# Antibody Fv mutants against the Klausavirus head-to-tail stopper

The target was the head-to-tail stopper from Klausavirus.

Target sequence: MTTMAEYKTEPRKASELKTGDIVHTWQLRVRVNEVKSARAYGQEEDLKREGHPPLVFWTVGTVLNLEEAKEAGFPASWCGSDGDGNPTWQVQSNDRSTWAVEV

Starting Fv, numbered sequentially along each chain: VH: QVQLVQSGAEVKKPGASVKVSCKASGYTFTYYIMHWVRQAPGQGLEWMGYIYPRLGTIKYNEKFKGKATMTSDTSASTAYMELSSLRSDDTAVYYCARSFAQHLYLDYWGQGTTVTVSS VL: DIVMTQSPSTLSASVGDRVTITCKASQSVIFYLAWYQQKPGKAPKLLISDASYLESGVPSRFSGSGSGTEFTLTISSLQPDDFATYFCQQAFSPLVTFGQGTKLEIK

A model of the two together, with the target as the first chain:
Amino acid sequence: MTTMAEYKTEPRKASELKTGDIVHTWQLRVRVNEVKSARAYGQEEDLKREGHPPLVFWTVGTVLNLEEAKEAGFPASWCGSDGDGNPTWQVQSNDRSTWAVEV
Amino acid sequence: QVQLVQSGAEVKKPGASVKVSCKASGYTFTYYIMHWVRQAPGQGLEWMGYIYPRLGTIKYNEKFKGKATMTSDTSASTAYMELSSLRSDDTAVYYCARSFAQHLYLDYWGQGTTVTVSS
Amino acid sequence: DIVMTQSPSTLSASVGDRVTITCKASQSVIFYLAWYQQKPGKAPKLLISDASYLESGVPSRFSGSGSGTEFTLTISSLQPDDFATYFCQQAFSPLVTFGQGTKLEIK
Repeated sequence: MTTMAEYKTEPRKASELKTGDIVHTWQLRVRVNEVKSARAYGQEEDLKREGHPPLVFWTVGTVLNLEEAKEAGFPASWCGSDGDGNPTWQVQSNDRSTWAVEV
Repeated sequence: QVQLVQSGAEVKKPGASVKVSCKASGYTFTYYIMHWVRQAPGQGLEWMGYIYPRLGTIKYNEKFKGKATMTSDTSASTAYMELSSLRSDDTAVYYCARSFAQHLYLDYWGQGTTVTVSS
Repeated sequence: DIVMTQSPSTLSASVGDRVTITCKASQSVIFYLAWYQQKPGKAPKLLISDASYLESGVPSRFSGSGSGTEFTLTISSLQPDDFATYFCQQAFSPLVTFGQGTKLEIK
């Protein structure tokens, strides 16, 4: 069984995420679903000044390694679930930050 | 713009309790995680736990389970931490700090609340 | 828990020096690593996130590098305002941990 540490990742901006990308965050492997965006209320002018879209990008992605993450201390009760009972985690960021995405 | 303002310094006797507040402004309170971090005199930073106000759910550092109780009041944009059964080694500065839910970087900190426990 | 170990614990340097502070993680944190500056009596200030991303308003003489388990904070030409204590912190695990700190003192 492949552990999280064995996957190679590269940094990716929030605006560059695509459906099917797998993000490493919170010791989770989260498969990105459809990416949505909204205005970055309270941060728009700062983001524009720094040359970033004035947006927050987000998805409610599918957690692929919940049991591994629980053993590492992830608070599993914070997960949502989809219509099939699979654990979900919201992944969101503006473009100032990057995500580690499996390659 | 983003601001975290903590309640004032406290001097307590052993066995008492103290409740520290952290009032947030300049952002949407429920979209961020609020952390509590302590720093004993001359020491480093110790993470105590966090609360996610949107869900009202909490993760404690095991060291502080039973010592610290974290709560929040979403309508007042305020987080609280209560310390019980105070001992002299609870003397420290206590900080609140926020992070974006995705990345646990503590980008804004309160000014700190000094709690002194002495007989 | 992911243990963060800094070296050195104390560093004496002069204005104009190039200084380097090291942070080592007990397991990979990828690039989810922050550096904080703390001056006496003040709250810590976030300097660097994502190992190398310089936060807004932080002087360009500060830089960060590393990935996996080893990270460095570099100040290219030390200024009087830089004498402080520096902490690393991993942001990969939900169980947040800090390095023990590095005190940078004037020589």

All structures were modelled, and every binding outcome is a prediction drawn from them rather than a measurement.

1. Light-chain I30W, in CDR-L1, decreased predicted affinity relative to the starting baseline. Isoleucine had rested against target H24 and A100; tryptophan kept both and also reached target M4 and T9. Elsewhere, heavy-chain F100 picked up target Q43, while light-chain P94 lost target F74. The bulky ring may have shifted the fit, but the contacts gave no clear explanation.

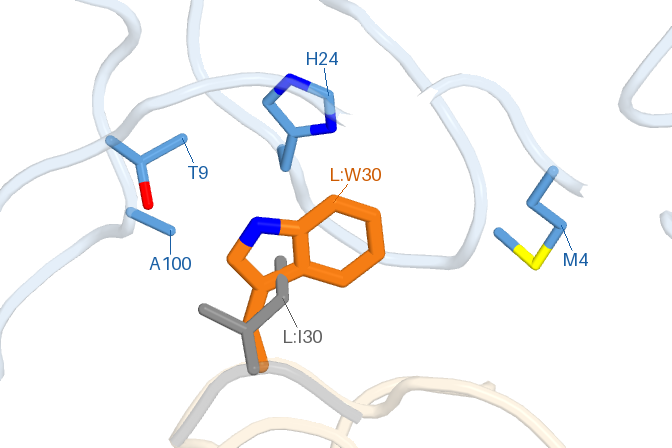
Light-chain I30W, with the old side chain in gray, the new one in orange, and target M4, T9, H24 and A100 in blue. Here and below, any dashes link polar atoms that lie close in one sampled model; a bond that most other predictions lack is treated as absent in the text.

2. Heavy-chain T57L/light-chain P94F increased predicted affinity greatly and became the baseline. In CDR-H2, leucine met target W78 as threonine had, but offered the indole a wholly nonpolar side chain. In CDR-L3, phenylalanine kept proline's contacts with target loop residues W26, Q27, F74 and P75 and added G73. Both mutations plausibly covered this aromatic patch better, though neither could be credited alone.

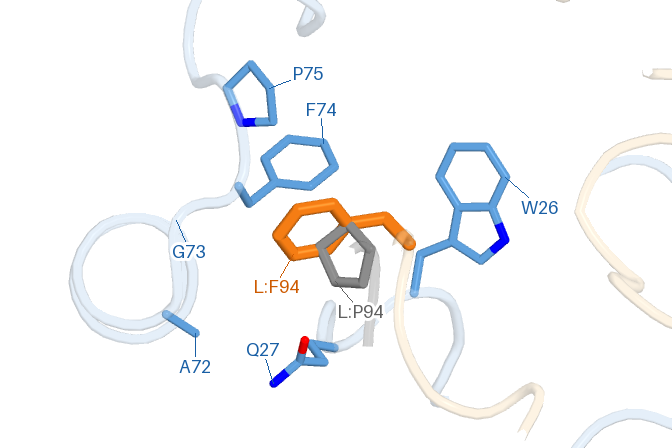
Light-chain P94F among target W26, Q27, G73, F74 and P75.

3. Light-chain F31G/F94Y was predicted to be severely damaging and was dropped. Glycine removed the CDR-L1 ring that had lain against target P11, W99 and A100, and heavy-chain Q102 also lost target W99. The new tyrosine hydrogen-bonded to the backbone of target G73 and F74 but gave up Q27. Stripping the hydrophobic cover around target W99 seemed the likelier cause, although the tyrosine may have contributed.

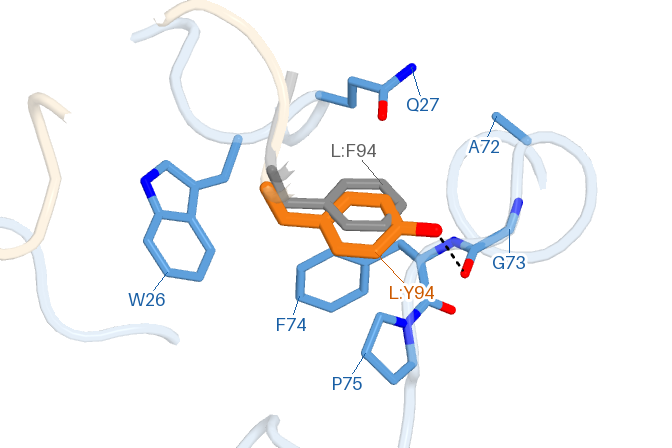
Light-chain F94Y beside target W26, Q27, G73, F74 and P75.

4. For heavy-chain Y50F/H103S, the predicted effect was negative, so the baseline stood. In CDR-H2, phenylalanine retained target W26 and added W78. In CDR-H3, histidine had hydrogen-bonded to target S93 and leaned on S97 and W99, whereas the short serine only grazed target T98. That lost reach probably mattered, but the mutations were not tested separately.

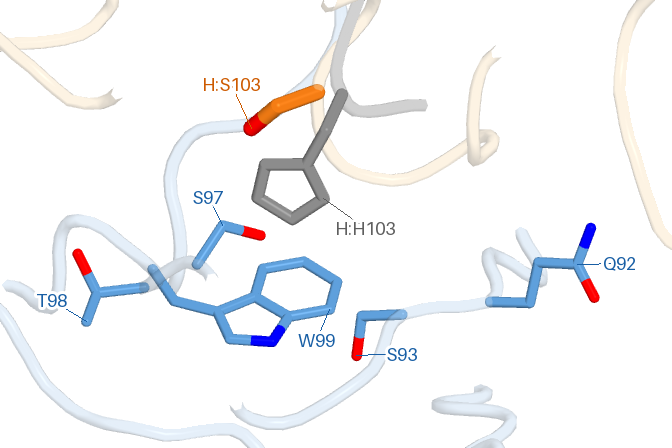
Heavy-chain H103S with target S93, S97, T98 and W99.

5. Heavy-chain T28I/L57T was expected to reduce affinity and was not kept. The CDR-H1 isoleucine turned a marginal approach to target Y41 into packing, and light-chain Y53 gained a hydrogen bond to target E50. The restored threonine still met target W78. Since the mutant fell behind despite its added contacts, threonine was plausibly a poorer partner for that ring than leucine.

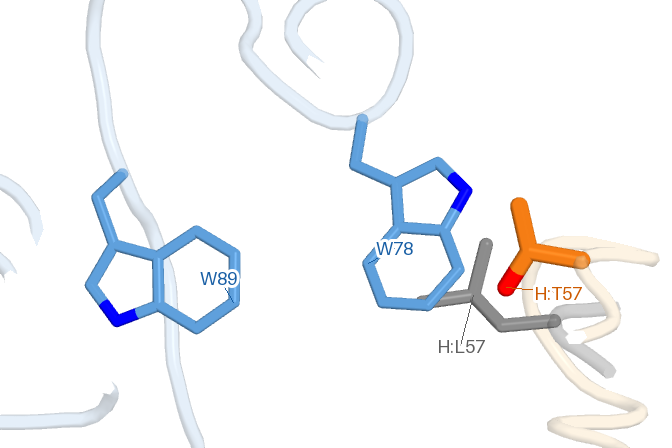
Heavy-chain L57T near target W78 and W89.

6. Predicted affinity decreased with heavy-chain Y31I/L57N, leaving the baseline in place. The CDR-H1 tyrosine had made no consistent contact, and isoleucine merely brushed target Q92. Asparagine stayed against target W78, while heavy-chain Q102 lost target W99. A polar amide may suit an indole face less well than leucine does, in line with the previous mutant, though a second mutation again clouded the comparison.

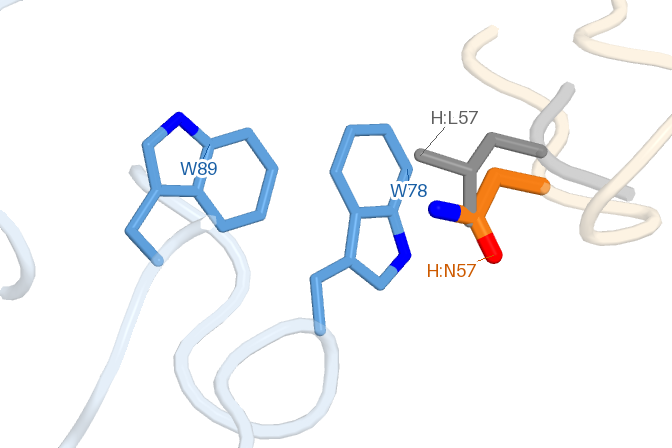
Heavy-chain L57N near target W78 and W89.

7. Light-chain Y32W was predicted to be very harmful and was discarded. This CDR-L1 tyrosine had hydrogen-bonded to the backbone of target H24 and A100. Tryptophan touched both residues but made neither bond. Its neighbors suffered too: light-chain I30 lost target H24 and A100, and light-chain F31 lost target W99. The larger ring, lacking a hydroxyl, apparently removed an anchor and unseated the loop.

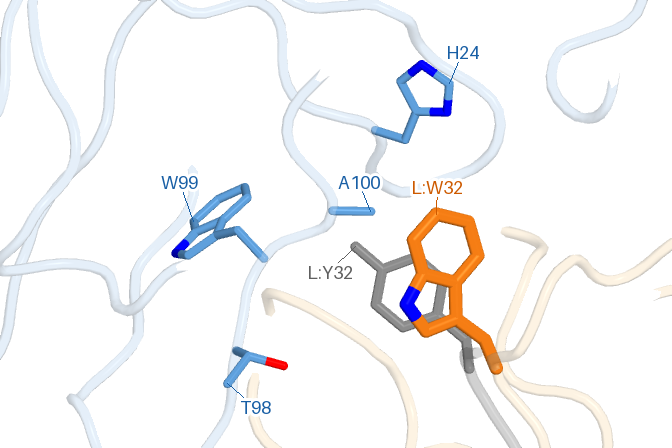
Light-chain Y32W with target H24, T98, W99 and A100.

8. Heavy-chain A101G was expected to enhance affinity and joined the baseline. The CDR-H3 alanine had only skimmed target W26 and Q92, and glycine skimmed Q92 alone. The gains lay elsewhere: heavy-chain Y31 reached target Q92, heavy-chain Q102 traded target W99 for V91, and light-chain Y32 met target W99. Removing the methyl group may have given the loop room or backbone freedom to seat other residues better.

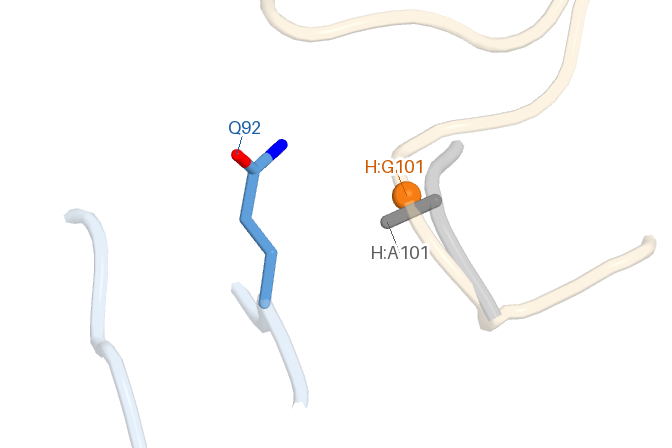
Heavy-chain A101G next to target Q92.

9. The predicted effect of heavy-chain L104Y/light-chain D50V was strongly negative, and neither mutation was retained. In CDR-L2, valine stayed at the fringe of target R96 and T98, like aspartate. The CDR-H3 tyrosine kept leucine's contact with target W26, but heavy-chain I33 and Y50 both lost theirs. Heavy-chain Y31 also lost target Q92, while heavy-chain Q102 gained target W89. Tyrosine may have crowded the pocket around target W26, although a cost from valine could not be excluded.

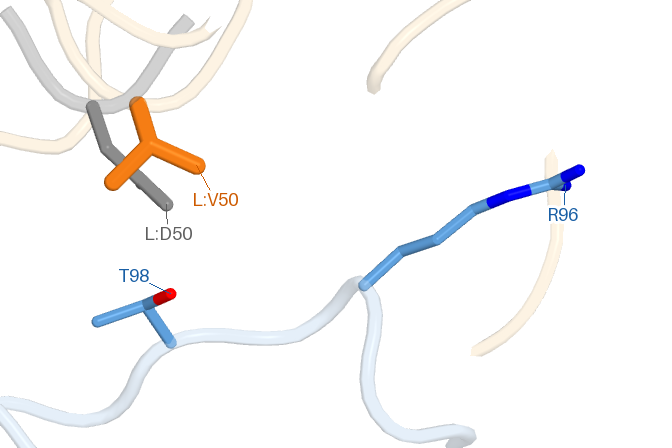
Light-chain D50V with target R96 and T98.

10. Light-chain F94W was predicted to be tolerated, with no clear gain, so phenylalanine stayed. Tryptophan held target W26, G73, F74 and P75 and extended to Q27, A72 and W78. Heavy-chain Y32 and Y52 also gained hydrogen bonds, to target H52 and Q92 respectively. Why these additions brought no advantage was unclear; perhaps phenylalanine already covered the useful surface.

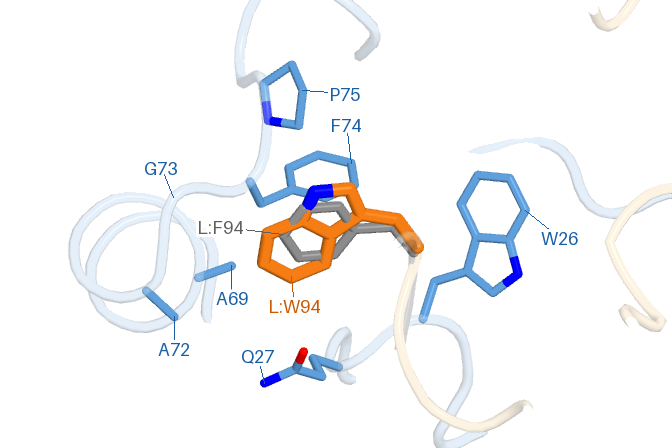
Light-chain F94W among target W26, Q27, A72, G73, F74 and P75.

11. Heavy-chain Y27K left predicted affinity about the same and was not adopted. The CDR-H1 tyrosine had no stable partner, whereas lysine lay against target Q43. Heavy-chain V2, T28 and Y31 picked up target E50, L47 and A40 respectively. These contacts presumably sat too far toward the edge of the interface to add much.

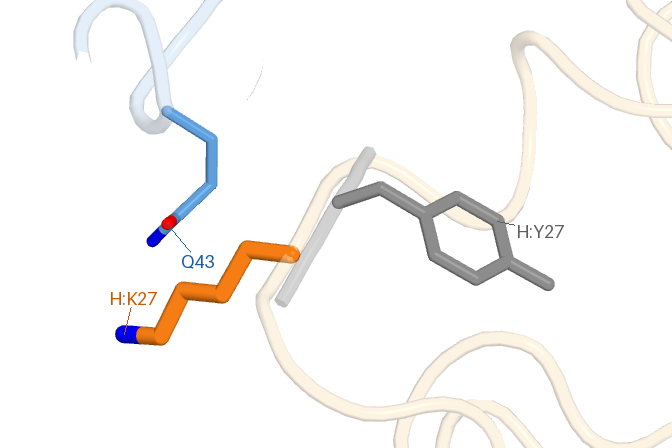
Heavy-chain Y27K near target Q43, with the old binder overlaid on the new pose.

12. Heavy-chain R98H was predicted to be harmless but no better, and the baseline held. Neither side chain engaged the target consistently from the base of CDR-H3. Heavy-chain L55 and L57 gained target W89, while heavy-chain Y31 and F100 lost target Q92 and heavy-chain R54 lost its hydrogen bond to target Q90. These indirect changes may have cancelled out.

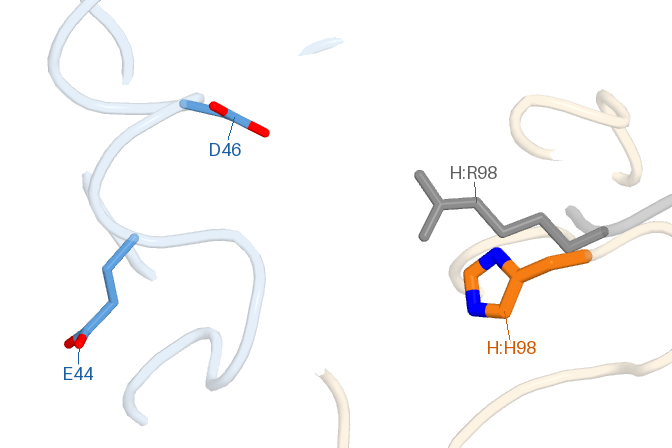
Heavy-chain R98H with target E44 and D46.

13. With light-chain D50S, the predicted effect was neutral, and aspartate remained. It had made only glancing contact with target R96 and T98, and serine did likewise with T98. The negative charge therefore seemed to contribute little, despite the nearby arginine.

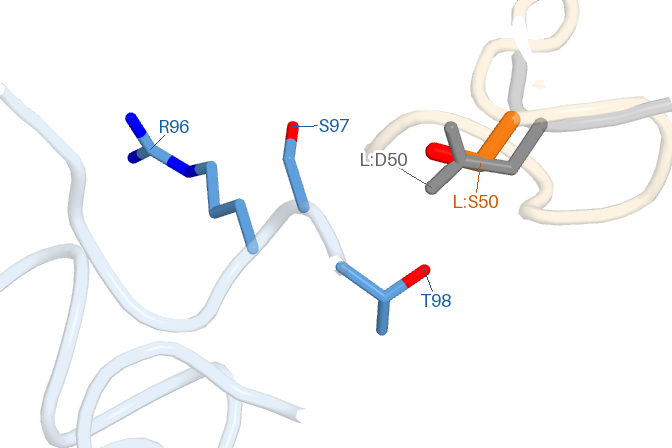
Light-chain D50S beside target R96, S97 and T98.

14. Heavy-chain Y50I/light-chain D50N sharply decreased predicted affinity and was set aside. Asparagine settled against target S97 and hydrogen-bonded to T98, including its backbone. The heavy-chain tyrosine, however, had spanned target W26 and W78, while isoleucine scarcely reached W26. Light-chain F94 picked up target W78, evidently without compensating. The missing aromatic ring was the more plausible cause, though it was not isolated.

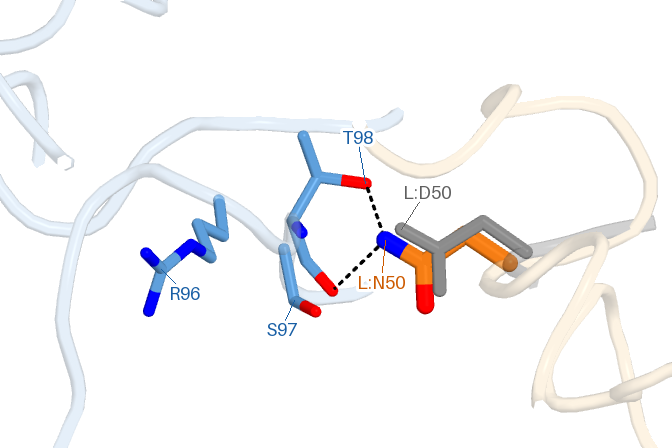
Light-chain D50N beside target R96, S97 and T98.

15. Heavy-chain G101T was predicted to be damaging, so glycine stayed. Where glycine had hardly met target Q92, threonine hydrogen-bonded to its backbone, contacted target V91 and bonded through its own backbone to target W26. However, heavy-chain Q102 shifted its backbone bond from target W26 to T25, heavy-chain R54 lost its bond to target Q92, and heavy-chain F100 lost target S93. As with alanine, a side chain here seemed to cost the surrounding residues their best fit.

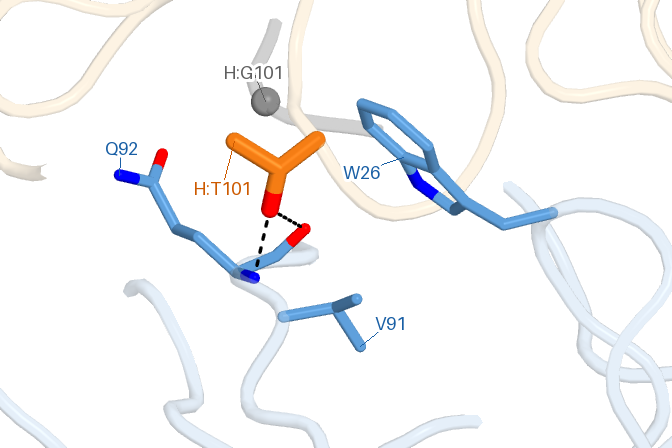
Heavy-chain G101T with target W26, V91 and Q92.

The best design overall was mutant 8, carrying heavy-chain T57L/A101G and light-chain P94F. Its predicted affinity was far above that of the start, and its interface was modelled with confidence.

Final sequence: VH: QVQLVQSGAEVKKPGASVKVSCKASGYTFTYYIMHWVRQAPGQGLEWMGYIYPRLGLIKYNEKFKGKATMTSDTSASTAYMELSSLRSDDTAVYYCARSFGQHLYLDYWGQGTTVTVSS VL: DIVMTQSPSTLSASVGDRVTITCKASQSVIFYLAWYQQKPGKAPKLLISDASYLESGVPSRFSGSGSGTEFTLTISSLQPDDFATYFCQQAFSFLVTFGQGTKLEIK

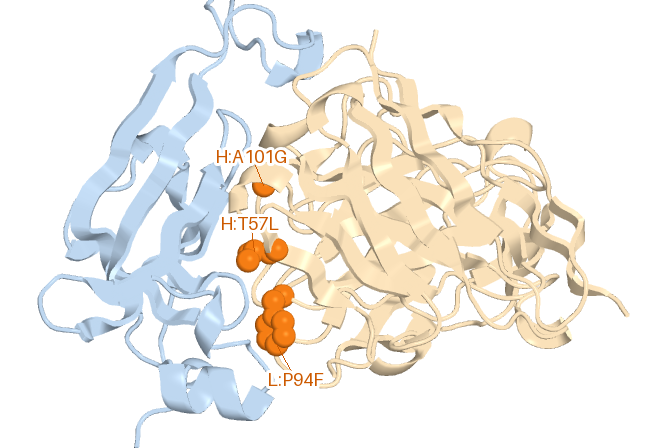
The final complex, with the target in pale blue, the binder in pale orange and the side chains that differ from the start as orange spheres.

The predictions favored hydrophobic cover over target W26, F74, P75 and W78. That meant an aromatic ring at heavy-chain 50, leucines at heavy-chain 57 and 104, and phenylalanine or tryptophan at light-chain 94, although most of these preferences were inferred from double mutants. Around target H24, W99 and A100, they favored light-chain I30, the ring of light-chain F31 and the hydrogen-bonding light-chain Y32. In CDR-H3, they favored glycine at heavy-chain 101, with heavy-chain F100, Q102 and H103 engaging the target between Q90 and W99, and Q102 bonding through its backbone to target W26.

The clearest things to avoid were tryptophan at light-chain 30 or 32 and alanine or threonine at heavy-chain 101. Double mutants also argued against polar residues at heavy-chain 57, extra bulk at heavy-chain 104, and losing the rings at light-chain 31 or heavy-chain 50 and 103. Additional contacts alone were a poor guide to predicted affinity.